Q: What chemical problem does this site on small ribosomal subunit protein bS16, from the Parcubacteria group, pose for an antibody?

A: It mixes greasy and charged side chains on a face built largely of strands, with a helix alongside. A binder has to cover the nonpolar parts while giving partners to the polar groups it takes out of water. The structures and outcomes discussed here are computed by a structural model: plausible, but not measured.

Q: The target sequence is: MLKIRFQRVGRKNQPHFRLVLTESTSSAKKKAKEILGFYDPVKKTSNVDPDRVKYWIDRGAQPSSTAHNFLVTKKVIEAKKIPVHKKAKPKEQVSTHNPQAAQPATPSPTA

The starting antibody Fv is: VH: QVQLQQSRAELARPGASVKMSCKASGYTFTYAYDQWVKQRPGQALEWIGYISQYSGTVKNNQKFKDKATLTADKSSSTAYMQLSSLTSDDSAVYYCARNEFTLDYWGQGTTLTVSS VL: DIVLTQSPAILSVTPGDSVSLSCRASQSVLFVLHWYQQRSHESPRLLITYANERESGIPSRFSGNGSGTDFTLNINSVETEDFGMYFCQQSFQTPYTFGGGTKLEIK

A model of the two together, with the target as the first chain:
């Protein structure tokens, strides 16, 4: 299964993010199949390839909740944003993804 | 593997228009960005713009918005650039290249000479 | 527009030398900086993407580093086929822009 997620890059104190296409079975540190965009959370600047994102979504790629909301904000997709309930006891919820999280930390998908 | 074949060199007079082409082979044209780049002799590369073959969206460098018109024909896997109101400043080699964020594949270039 | 300033403009070396080419951006482009080689009478050729990722088929003597505004292309043990022009390019923000180039020439 293909996923669209943020991948943290750069130095520990200089977070930069790539929006990437990956296999759901792949480590987050493994080379992405394709780079779809970029995000700087400090300067709030970004770029995204809207046609490539739509192409992969049409082929069944699933964005993480964070990637989905980003794509809605960028008007790449027309959809409702997914609520992110940070605090709530809903640690049992399966929809949350932190774009700064190191993806290889758990065997479970953090999508 | 992708190959980009550009049209032959053009000789034109000031004030004329030319339309040059870039034909892709080796993969689906529908899911690509065709970029156009200008290089005058001994000079740096200048980005003209791109056209998305998926959506038809065009992005132009504002410097070229009234000079260059980008189009594509999905059925022939060919992208086109029309240059209008030619002047001697338009004499250059024009490259097509793919894709949006990196220019992985380049055509051989089309030389345009504008002279009276 | 994001201006990319390459230095030096000309770099004269003997085959076997190791060199570094600089590219500086007028504002941050994060890691979205790419390097191209252009030999005389040829189209540009992609060498390095995203600051430090070598393209398939590019010899390992080529490497890149940097982020933000300061980027470097390294060539270890220059070979005769390496002489030509080198350009950096950013695709972080439209209009995409190129540096003025560095000419690598035989001493």
């Amino acid at each position: 299964m293909l996923k669209i997620r943020f991948q943290r890059v750069g130095r520990k104190n200089q977070p930069h993010f790539r929006l990437v296409l990956t296999e759901s079975t792949s480590s987050a540190k493994k080379k992405a199949k394709e780079i779809l965009g970029f995000y700087d959370p400090v300067k709030k600047t970004s770029n995204v390839d809207p046609d490539r994102v739509k192409y992969w979504i049409d082929r069944g790629a699933q964005p993480s909740s964070t990637a989905h909301n980003f794509l809605v904000t960028k008007k790449v997709i027309e959809a409702k944003k997914i609520p992110v309930h940070k605090k709530a006891k809903p640690k049992e919820q399966v929809s949350t993804h932190n774009p700064q999280a190191a993806q290889p930390a758990t065997p479970s998908p953090t999508a | 593997q992708v190959q980009l074949q550009q049209s032959r060199a053009e000789l034109a007079r000031p004030g004329a228009s030319v339309k040059m082409s870039c034909k892709a082979s080796g993969y689906t044209f529908t899911y690509a960005y065709d970029q156009w780049v200008k290089q005058r002799p001994g000079q740096a590369l200048e980005w003209i713009g791109y056209i998305s073959q998926y959506s038809g969206t065009v992005k132009n460098n504002q410097k070229f918005k009234d000079k260059a018109t980008l189009t594509a024909d999905k059925s022939s896997s060919t992208a086109y650039m029309q240059l209008s109101s030619l002047t001697s400043d338009d004499s250059a080699v024009y490259y097509c290249a793919r894709n949006e964020f990196t220019l992985d594949y380049w055509g051989q270039g089309t030389t345009l000479t504008v002279s009276s | 527009d994001i201006v990319l300033t390459q230095s030096p403009a000309i770099l004269s070396v003997t085959p076997g030398d190791s060199v570094s080419l600089s590219c500086r951006a007028s504002q941050s482009v994060l890691f979205v900086l790419h390097w191209y080689q252009q030999r005389s009478h040829e189209s540009p050729r992609l060498l390095i993407t995203y600051a430090n990722e070598r393209e398939s088929g590019i010899p390992s003597r080529f490497s890149g580093n940097g982020s933000g505004t300061d980027f470097t292309l390294n060539i270890n043990s220059v070979e005769t086929e390496d002489f030509g022009m080198y350009f950096c390019q950013q695709s972080f923000q439209t209009p995409y822009t190129f540096g003025g180039g560095t000419k690598l020439e035989i001493k």

Numbering sequentially along each chain, how does the mutant with heavy-chain Tyr33Phe/light-chain Val32Leu fare?

A: It is predicted to bind far worse, and has no reliable pose. Tyr33, in CDR-H1, hydrogen-bonds to target Asp49, which phenylalanine's ring cannot do. Val32, in CDR-L1, lies against target Phe38, where leucine may be too long. Either change could be responsible.

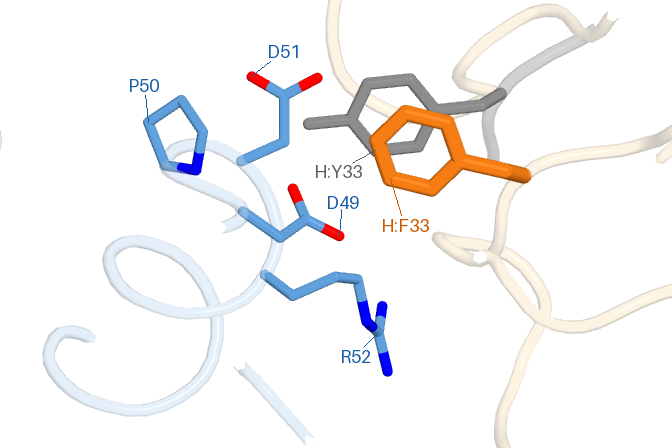
Heavy-chain Tyr33Phe near target Asp49 and Asp51, with the old side chain gray, the new one orange and target residues blue. Dashes in these pictures mark polar contacts in a single prediction; a bond that most other predictions lack is treated as absent in the text.

Q: What about heavy-chain Tyr31His/Phe101Tyr?

A: This one is predicted to bind worse, and its placement is uncertain. Tyr31, in CDR-H1, rests on target Tyr55, and histidine offers a smaller ring. Phe101, in CDR-H3, covers target Leu36 to Phe38 and Asn47 to Asp49; a hydroxyl added there might be buried without a partner.

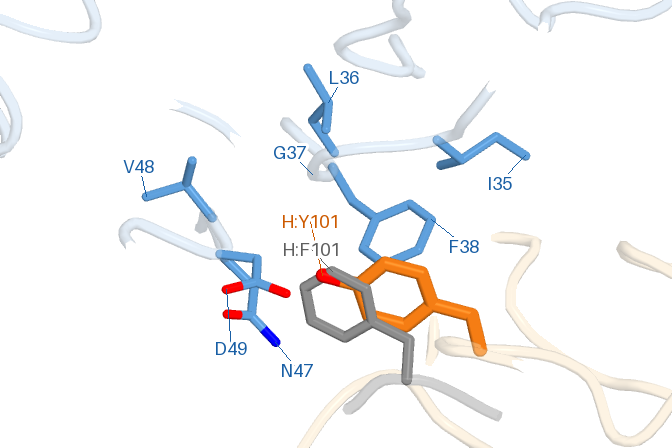
Heavy-chain Phe101Tyr with target Leu36, Phe38, Asn47 and Asp49.

Q: And light-chain Phe31Asn/Tyr50Trp?

A: Predicted binding is far worse, with no trustworthy arrangement. Phe31, in CDR-L1, covers target Val9 and His16, while Tyr50, in CDR-L2, meets target Ile35 and Phe38. Asparagine gives up nonpolar surface, and tryptophan may crowd its neighbors.

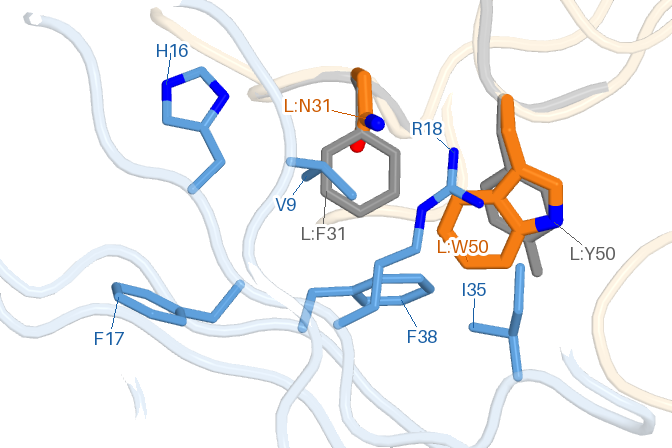
Light-chain Phe31Asn/Tyr50Trp overlaid on the earlier pose, near target Val9, His16, Ile35 and Phe38.

Q: What happens with heavy-chain Tyr54Trp/Ser55Ala, in CDR-H2?

A: The mutant is predicted to bind far worse. Both original residues meet target Asp51, Tyr54 by contact and Ser55 by a hydrogen bond. Alanine cannot donate that side-chain bond and tryptophan adds bulk, but without a dependable pose the cause stays open.

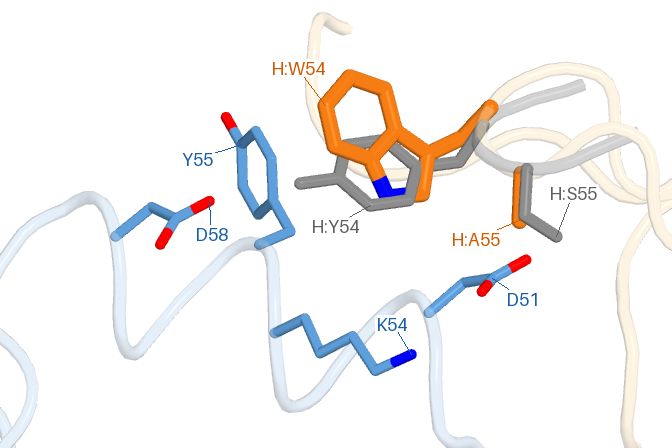
Heavy-chain Tyr54Trp/Ser55Ala overlaid on the earlier pose, near target Asp51 and Tyr55.

Q: How does heavy-chain Ser52Asn/Phe101Trp compare?

A: It is predicted to bind better and becomes the working design. Trp101 keeps contact with target Phe38, Asn47 and Asp49, and also reaches Ile35, hydrogen-bonding to its backbone. Indole offers both a broad face and an NH donor, which plausibly suits exposed backbone beside greasy side chains.

In CDR-H2, Asn52 only grazes target Asp51, where serine made a hydrogen bond, but heavy-chain Thr57 now supplies one. Heavy-chain Tyr33 gains target Arg52 and light-chain Tyr50 gains target Arg18. Heavy-chain Tyr31 and Tyr54 lose their contacts, and light-chain Ser91 loses a backbone bond. With so much shifting, the credit belongs to the pair.

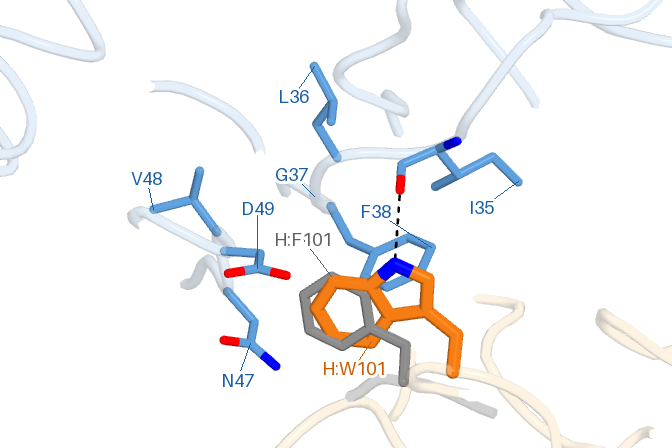
Heavy-chain Phe101Trp among target Ile35, Phe38, Asn47 and Asp49.

Q: From there, what does heavy-chain Trp101Phe/light-chain Gln93Lys do?

A: The model has it binding far worse and cannot place it with confidence. Phenylalanine lacks the donor for the target Ile35 backbone. Gln93, in CDR-L3, only brushes target Asn47, though lysine's added charge could also matter.

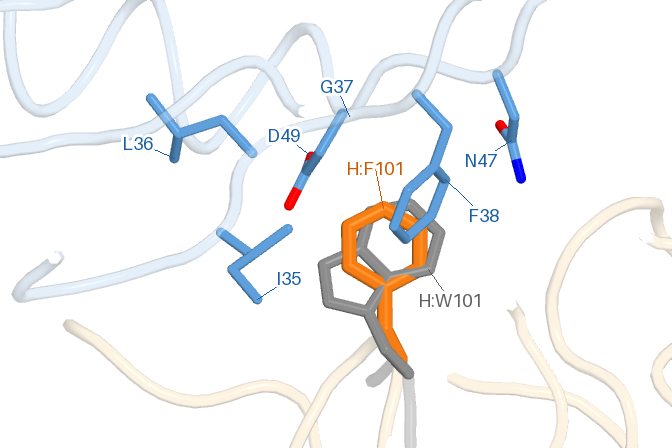
Heavy-chain Trp101Phe beside target Ile35, Phe38 and Asn47.

Q: And heavy-chain Tyr33Asn/Asn52Gln?

A: Far worse binding is predicted, with no settled pose. Tyr33 hydrogen-bonds to target Asp49 and leans on Arg52; asparagine is probably too short to do both. Glutamine lengthens a side chain that scarcely meets target Asp51, with unknown effect.

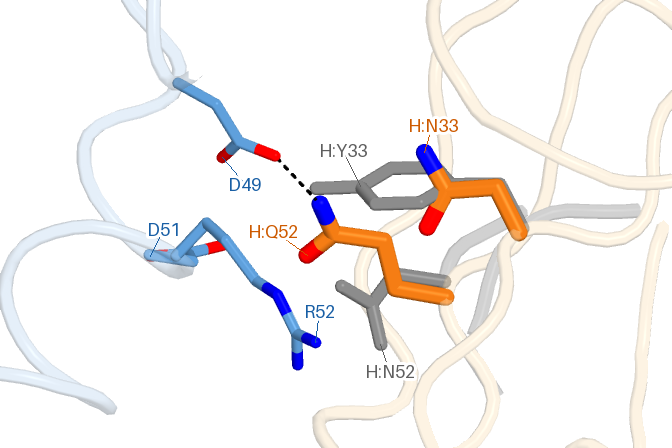
Heavy-chain Tyr33Asn/Asn52Gln near target Asp49, Asp51 and Arg52.

Q: What comes of heavy-chain Thr30Ser/Tyr54His?

A: This mutant is predicted to bind better, so both changes join the working design. Neither old residue has a steady target contact, and the new ones make only glancing ones: Ser30, in CDR-H1, with target Arg52, and His54 with target Tyr55. The clearer gains are nearby. Heavy-chain Tyr31 settles against target Glu34 and Arg52, and heavy-chain Asn52 hydrogen-bonds to target Asp51. Smaller side chains may let these loops sit more snugly.

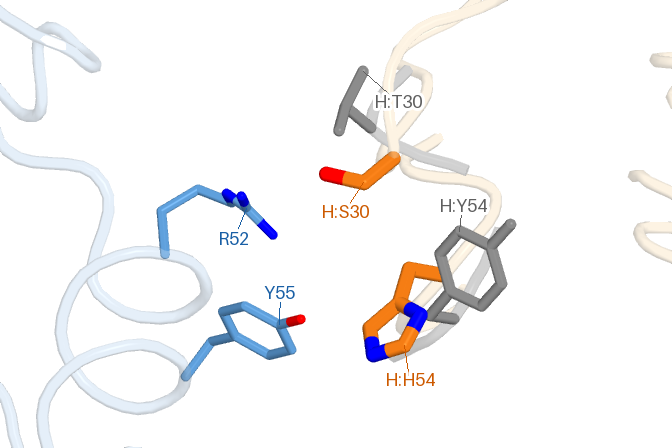
Heavy-chain Thr30Ser/Tyr54His with target Arg52 and Tyr55.

Q: What about heavy-chain His54Tyr/Trp101Phe?

A: It is predicted to bind far worse, and no clear pose emerges. His54 has only its slight touch on target Tyr55 to lose, whereas Trp101 has broad contact and the bond to target Ile35. Both mutants that restore Phe101 do badly, which points toward tryptophan, though each carries a second change.

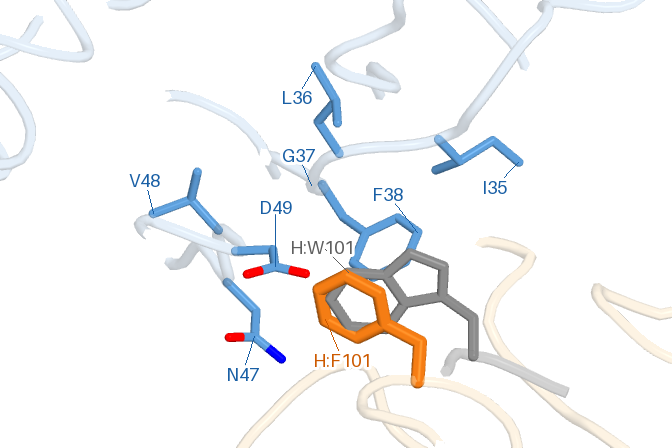
Heavy-chain Trp101Phe against target Ile35, Phe38 and Asp49.

Q: How does heavy-chain Glu100Leu/light-chain Thr94Tyr fare?

A: The prediction is better binding, and this becomes the working design. Glu100, in CDR-H3, holds a negative charge close to target Glu34 and Asp49. Leucine keeps the Asp49 contact and presumably relieves the repulsion. In CDR-L3, Tyr94 reaches target Asn47 where threonine had no steady contact, while light-chain Phe92 stops pressing against that residue.

Heavy-chain Ser30 also gains a backbone hydrogen bond with target Arg52, and heavy-chain Tyr33 and Trp101 add contact with target Asp49 and Leu36, respectively. Either change, or both, may account for the gain.

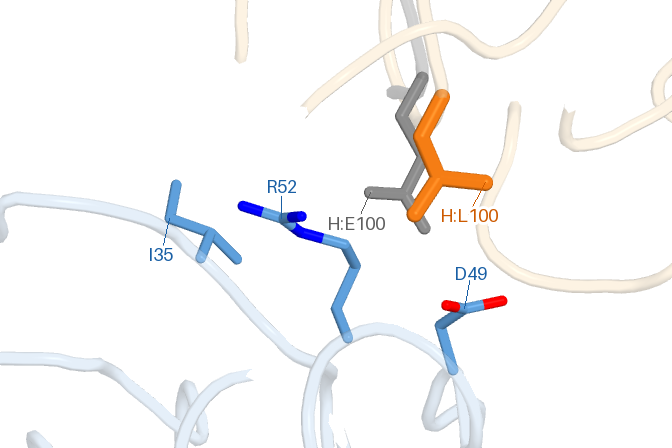
Heavy-chain Glu100Leu near target Ile35, Asp49 and Arg52.

Q: And light-chain Glu53Asp/Tyr94Arg?

A: That pair is predicted to bind far worse. Glu53, in CDR-L2, forms a salt bridge with target Arg18. Aspartate has the same charge but is one carbon shorter and makes no steady contact, suggesting that reach matters. Arg94 merely skims target Asn47, where tyrosine sat firmly.

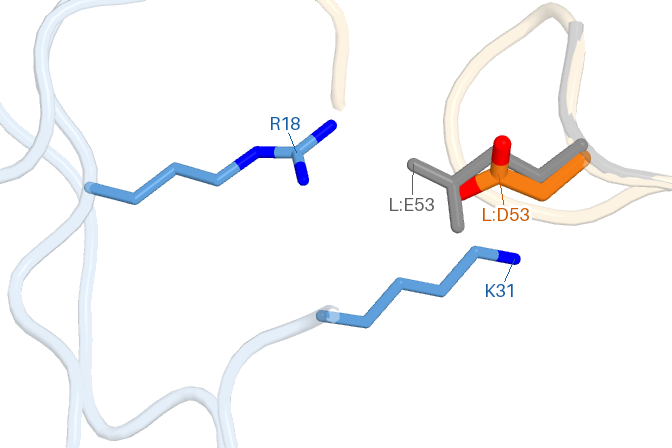
Light-chain Glu53Asp with target Arg18 and Lys31.

Q: What does heavy-chain Tyr31Phe/Leu100Pro give?

A: Worse predicted binding. Tyr31 lies against target Glu34 and Arg52, but phenylalanine keeps only a trace of the Arg52 contact; the hydroxyl may suit these charged neighbors. Proline hardly reaches target Asp49 and could constrain CDR-H3. Heavy-chain Ser30 also loses its backbone bond to target Arg52.

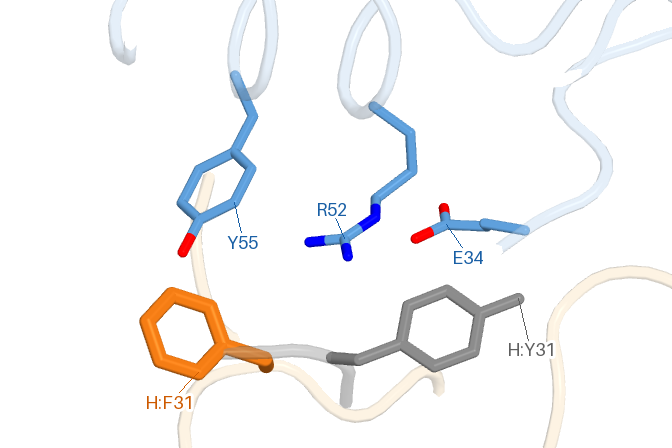
Heavy-chain Tyr31Phe near target Glu34, Arg52 and Tyr55.

Q: How about light-chain Phe31Met/Tyr50Gln?

A: This mutant is expected to bind worse. In the working design, Phe31 spans target Val9, His16, Arg18 and Phe38, while flexible methionine just brushes Gly10 and His16. Gln50 retains tyrosine's contacts with target Arg18, Ile35 and Phe38, so the visible local loss is at position 31. Farther off, heavy-chain Asn52 loses its bond to target Asp51.

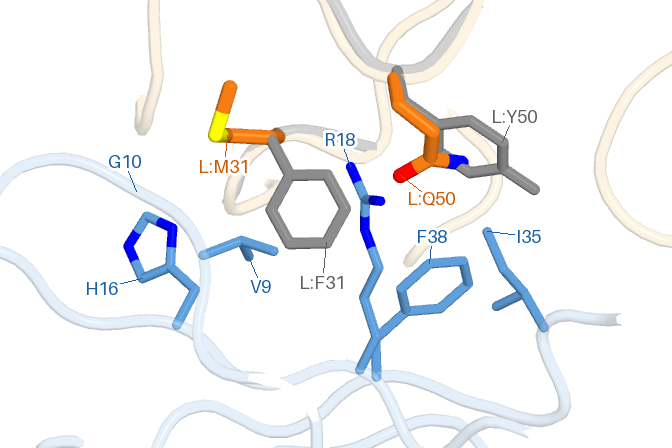
Light-chain Phe31Met/Tyr50Gln near target His16, Arg18, Ile35 and Phe38.

Q: What happens with heavy-chain Tyr33Arg/light-chain Phe31Glu?

A: Predicted binding is about the same, and the working design stays. Arg33 trades tyrosine's hydrogen bond and ring contacts for a salt bridge with target Asp49. Glu31 trades phenylalanine's broad coverage for a salt bridge with target Arg18. A hydrogen bond from light-chain framework Ser67 to target Gln14 disappears. Matched charges seem able to make up for lost ring contacts, although one change could be masking the other.

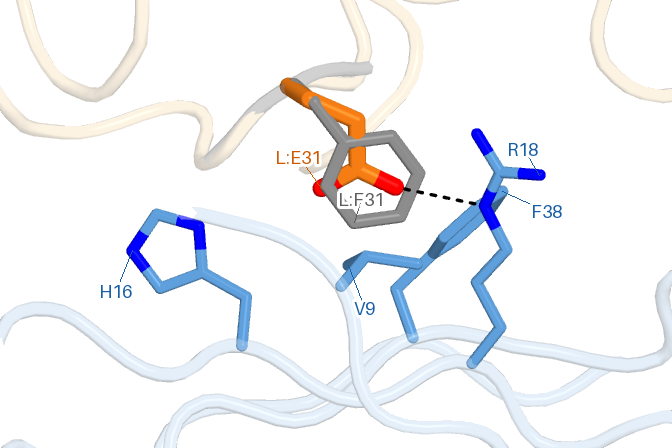
Light-chain Phe31Glu with target Val9, His16, Arg18 and Phe38.

Q: And light-chain Tyr50Arg/Tyr94Ser?

A: It is predicted to bind far worse, with no credible placement. Arginine would put a positive charge where Tyr50 touches target Arg18, Ile35 and Phe38, an unpromising setting of like charge and nonpolar surface. Serine is probably too small to replace Tyr94 on target Asn47.

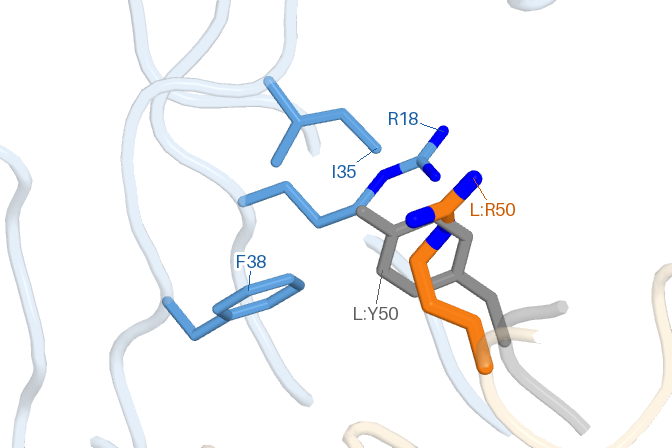
Light-chain Tyr50Arg beside target Arg18, Ile35 and Phe38.

Q: What about heavy-chain Thr57Val/light-chain Ser28Thr?

A: Binding is predicted to be worse. In CDR-H2, valine matches threonine's shape and still touches target Asp51, but loses the hydrogen bond, a likely cost beside a carboxylate. Thr28, in CDR-L1, makes firmer contact with target Lys43 than serine does, yet the bond from light-chain Ser67 to target Gln14 is lost.

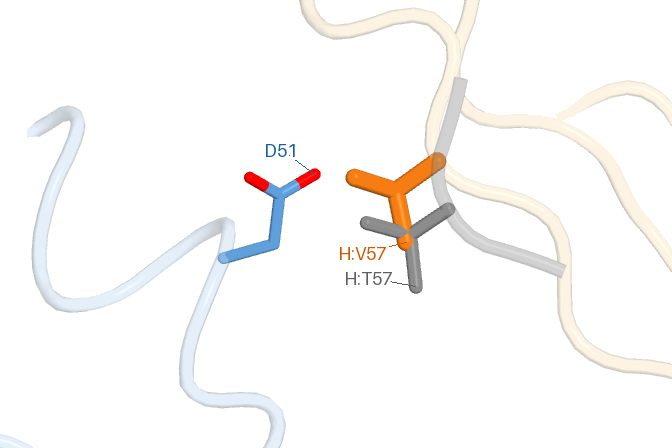
Heavy-chain Thr57Val next to target Asp51.

Q: How does heavy-chain Tyr33Ser/Leu100Val compare?

A: The model predicts that it binds far worse. Both changes withdraw from target Asp49: Ser33 keeps none of tyrosine's steady contacts with it or Arg52, and Val100 only grazes it. Heavy-chain Ser30 loses its backbone bond too. Shorter side chains apparently cannot span the gap, and a new contact from heavy-chain Trp101 to target Gly37 does not compensate.

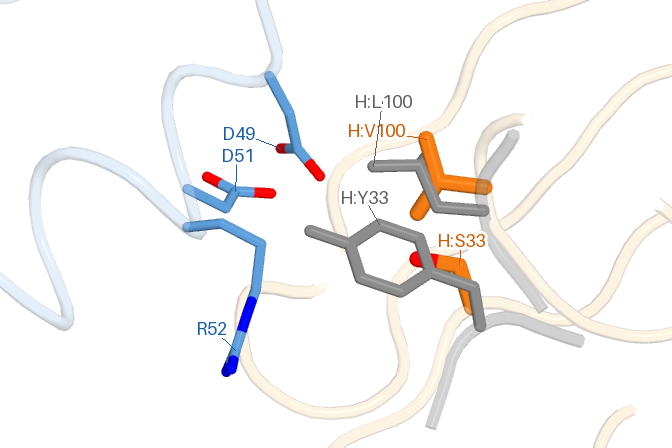
Heavy-chain Tyr33Ser/Leu100Val near target Asp49, Asp51 and Arg52.

Q: Which design comes out best overall?

A: The one carrying heavy-chain Thr30Ser/Ser52Asn/Tyr54His/Glu100Leu/Phe101Trp and light-chain Thr94Tyr. It is predicted to bind far better than the start, and its interface is modelled with confidence.

Its sequence is: VH: QVQLQQSRAELARPGASVKMSCKASGYTFSYAYDQWVKQRPGQALEWIGYINQHSGTVKNNQKFKDKATLTADKSSSTAYMQLSSLTSDDSAVYYCARNLWTLDYWGQGTTLTVSS VL: DIVLTQSPAILSVTPGDSVSLSCRASQSVLFVLHWYQQRSHESPRLLITYANERESGIPSRFSGNGSGTDFTLNINSVETEDFGMYFCQQSFQYPYTFGGGTKLEIK

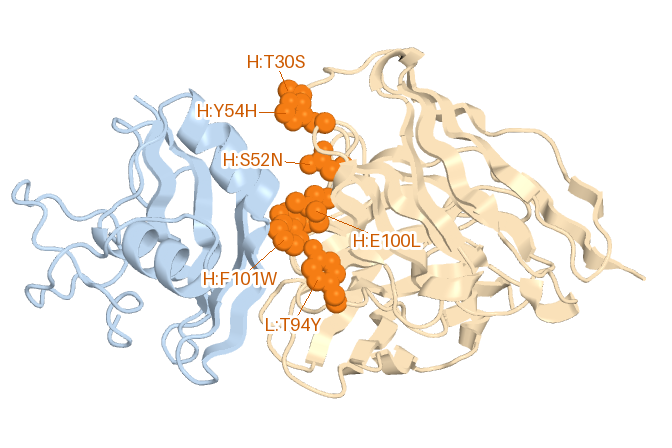
The whole final complex, with the target pale blue, the binder pale orange and side chains that differ from the start as orange spheres.

Q: What does this target want from a binder?

A: With the caution that every change comes paired, the predictions favor aromatic cover of the strands around target Ile35, Phe38 and Asn47. Heavy-chain Trp101 supplies that along with a donor to the backbone, supported by light-chain Phe31, Val32, Tyr50, Phe92 and Tyr94.

They also favor partners for the target's charges. Target Asp49 suits a long donor at heavy-chain 33, tyrosine or possibly arginine, with uncharged leucine at heavy-chain 100. Target Asp51 takes hydrogen bonds from heavy-chain Asn52, Ser55 and Thr57, while heavy-chain Ser30 and Tyr31 meet target Arg52. Target Arg18 suits an acid with enough reach, as at light-chain Glu53 and possibly Glu31.

The things to avoid, on these predictions, are negative charge near target Glu34 and Asp49, positive charge near target Arg18, removing donors from the target's aspartates, and shortening side chains that have to reach across to their partners.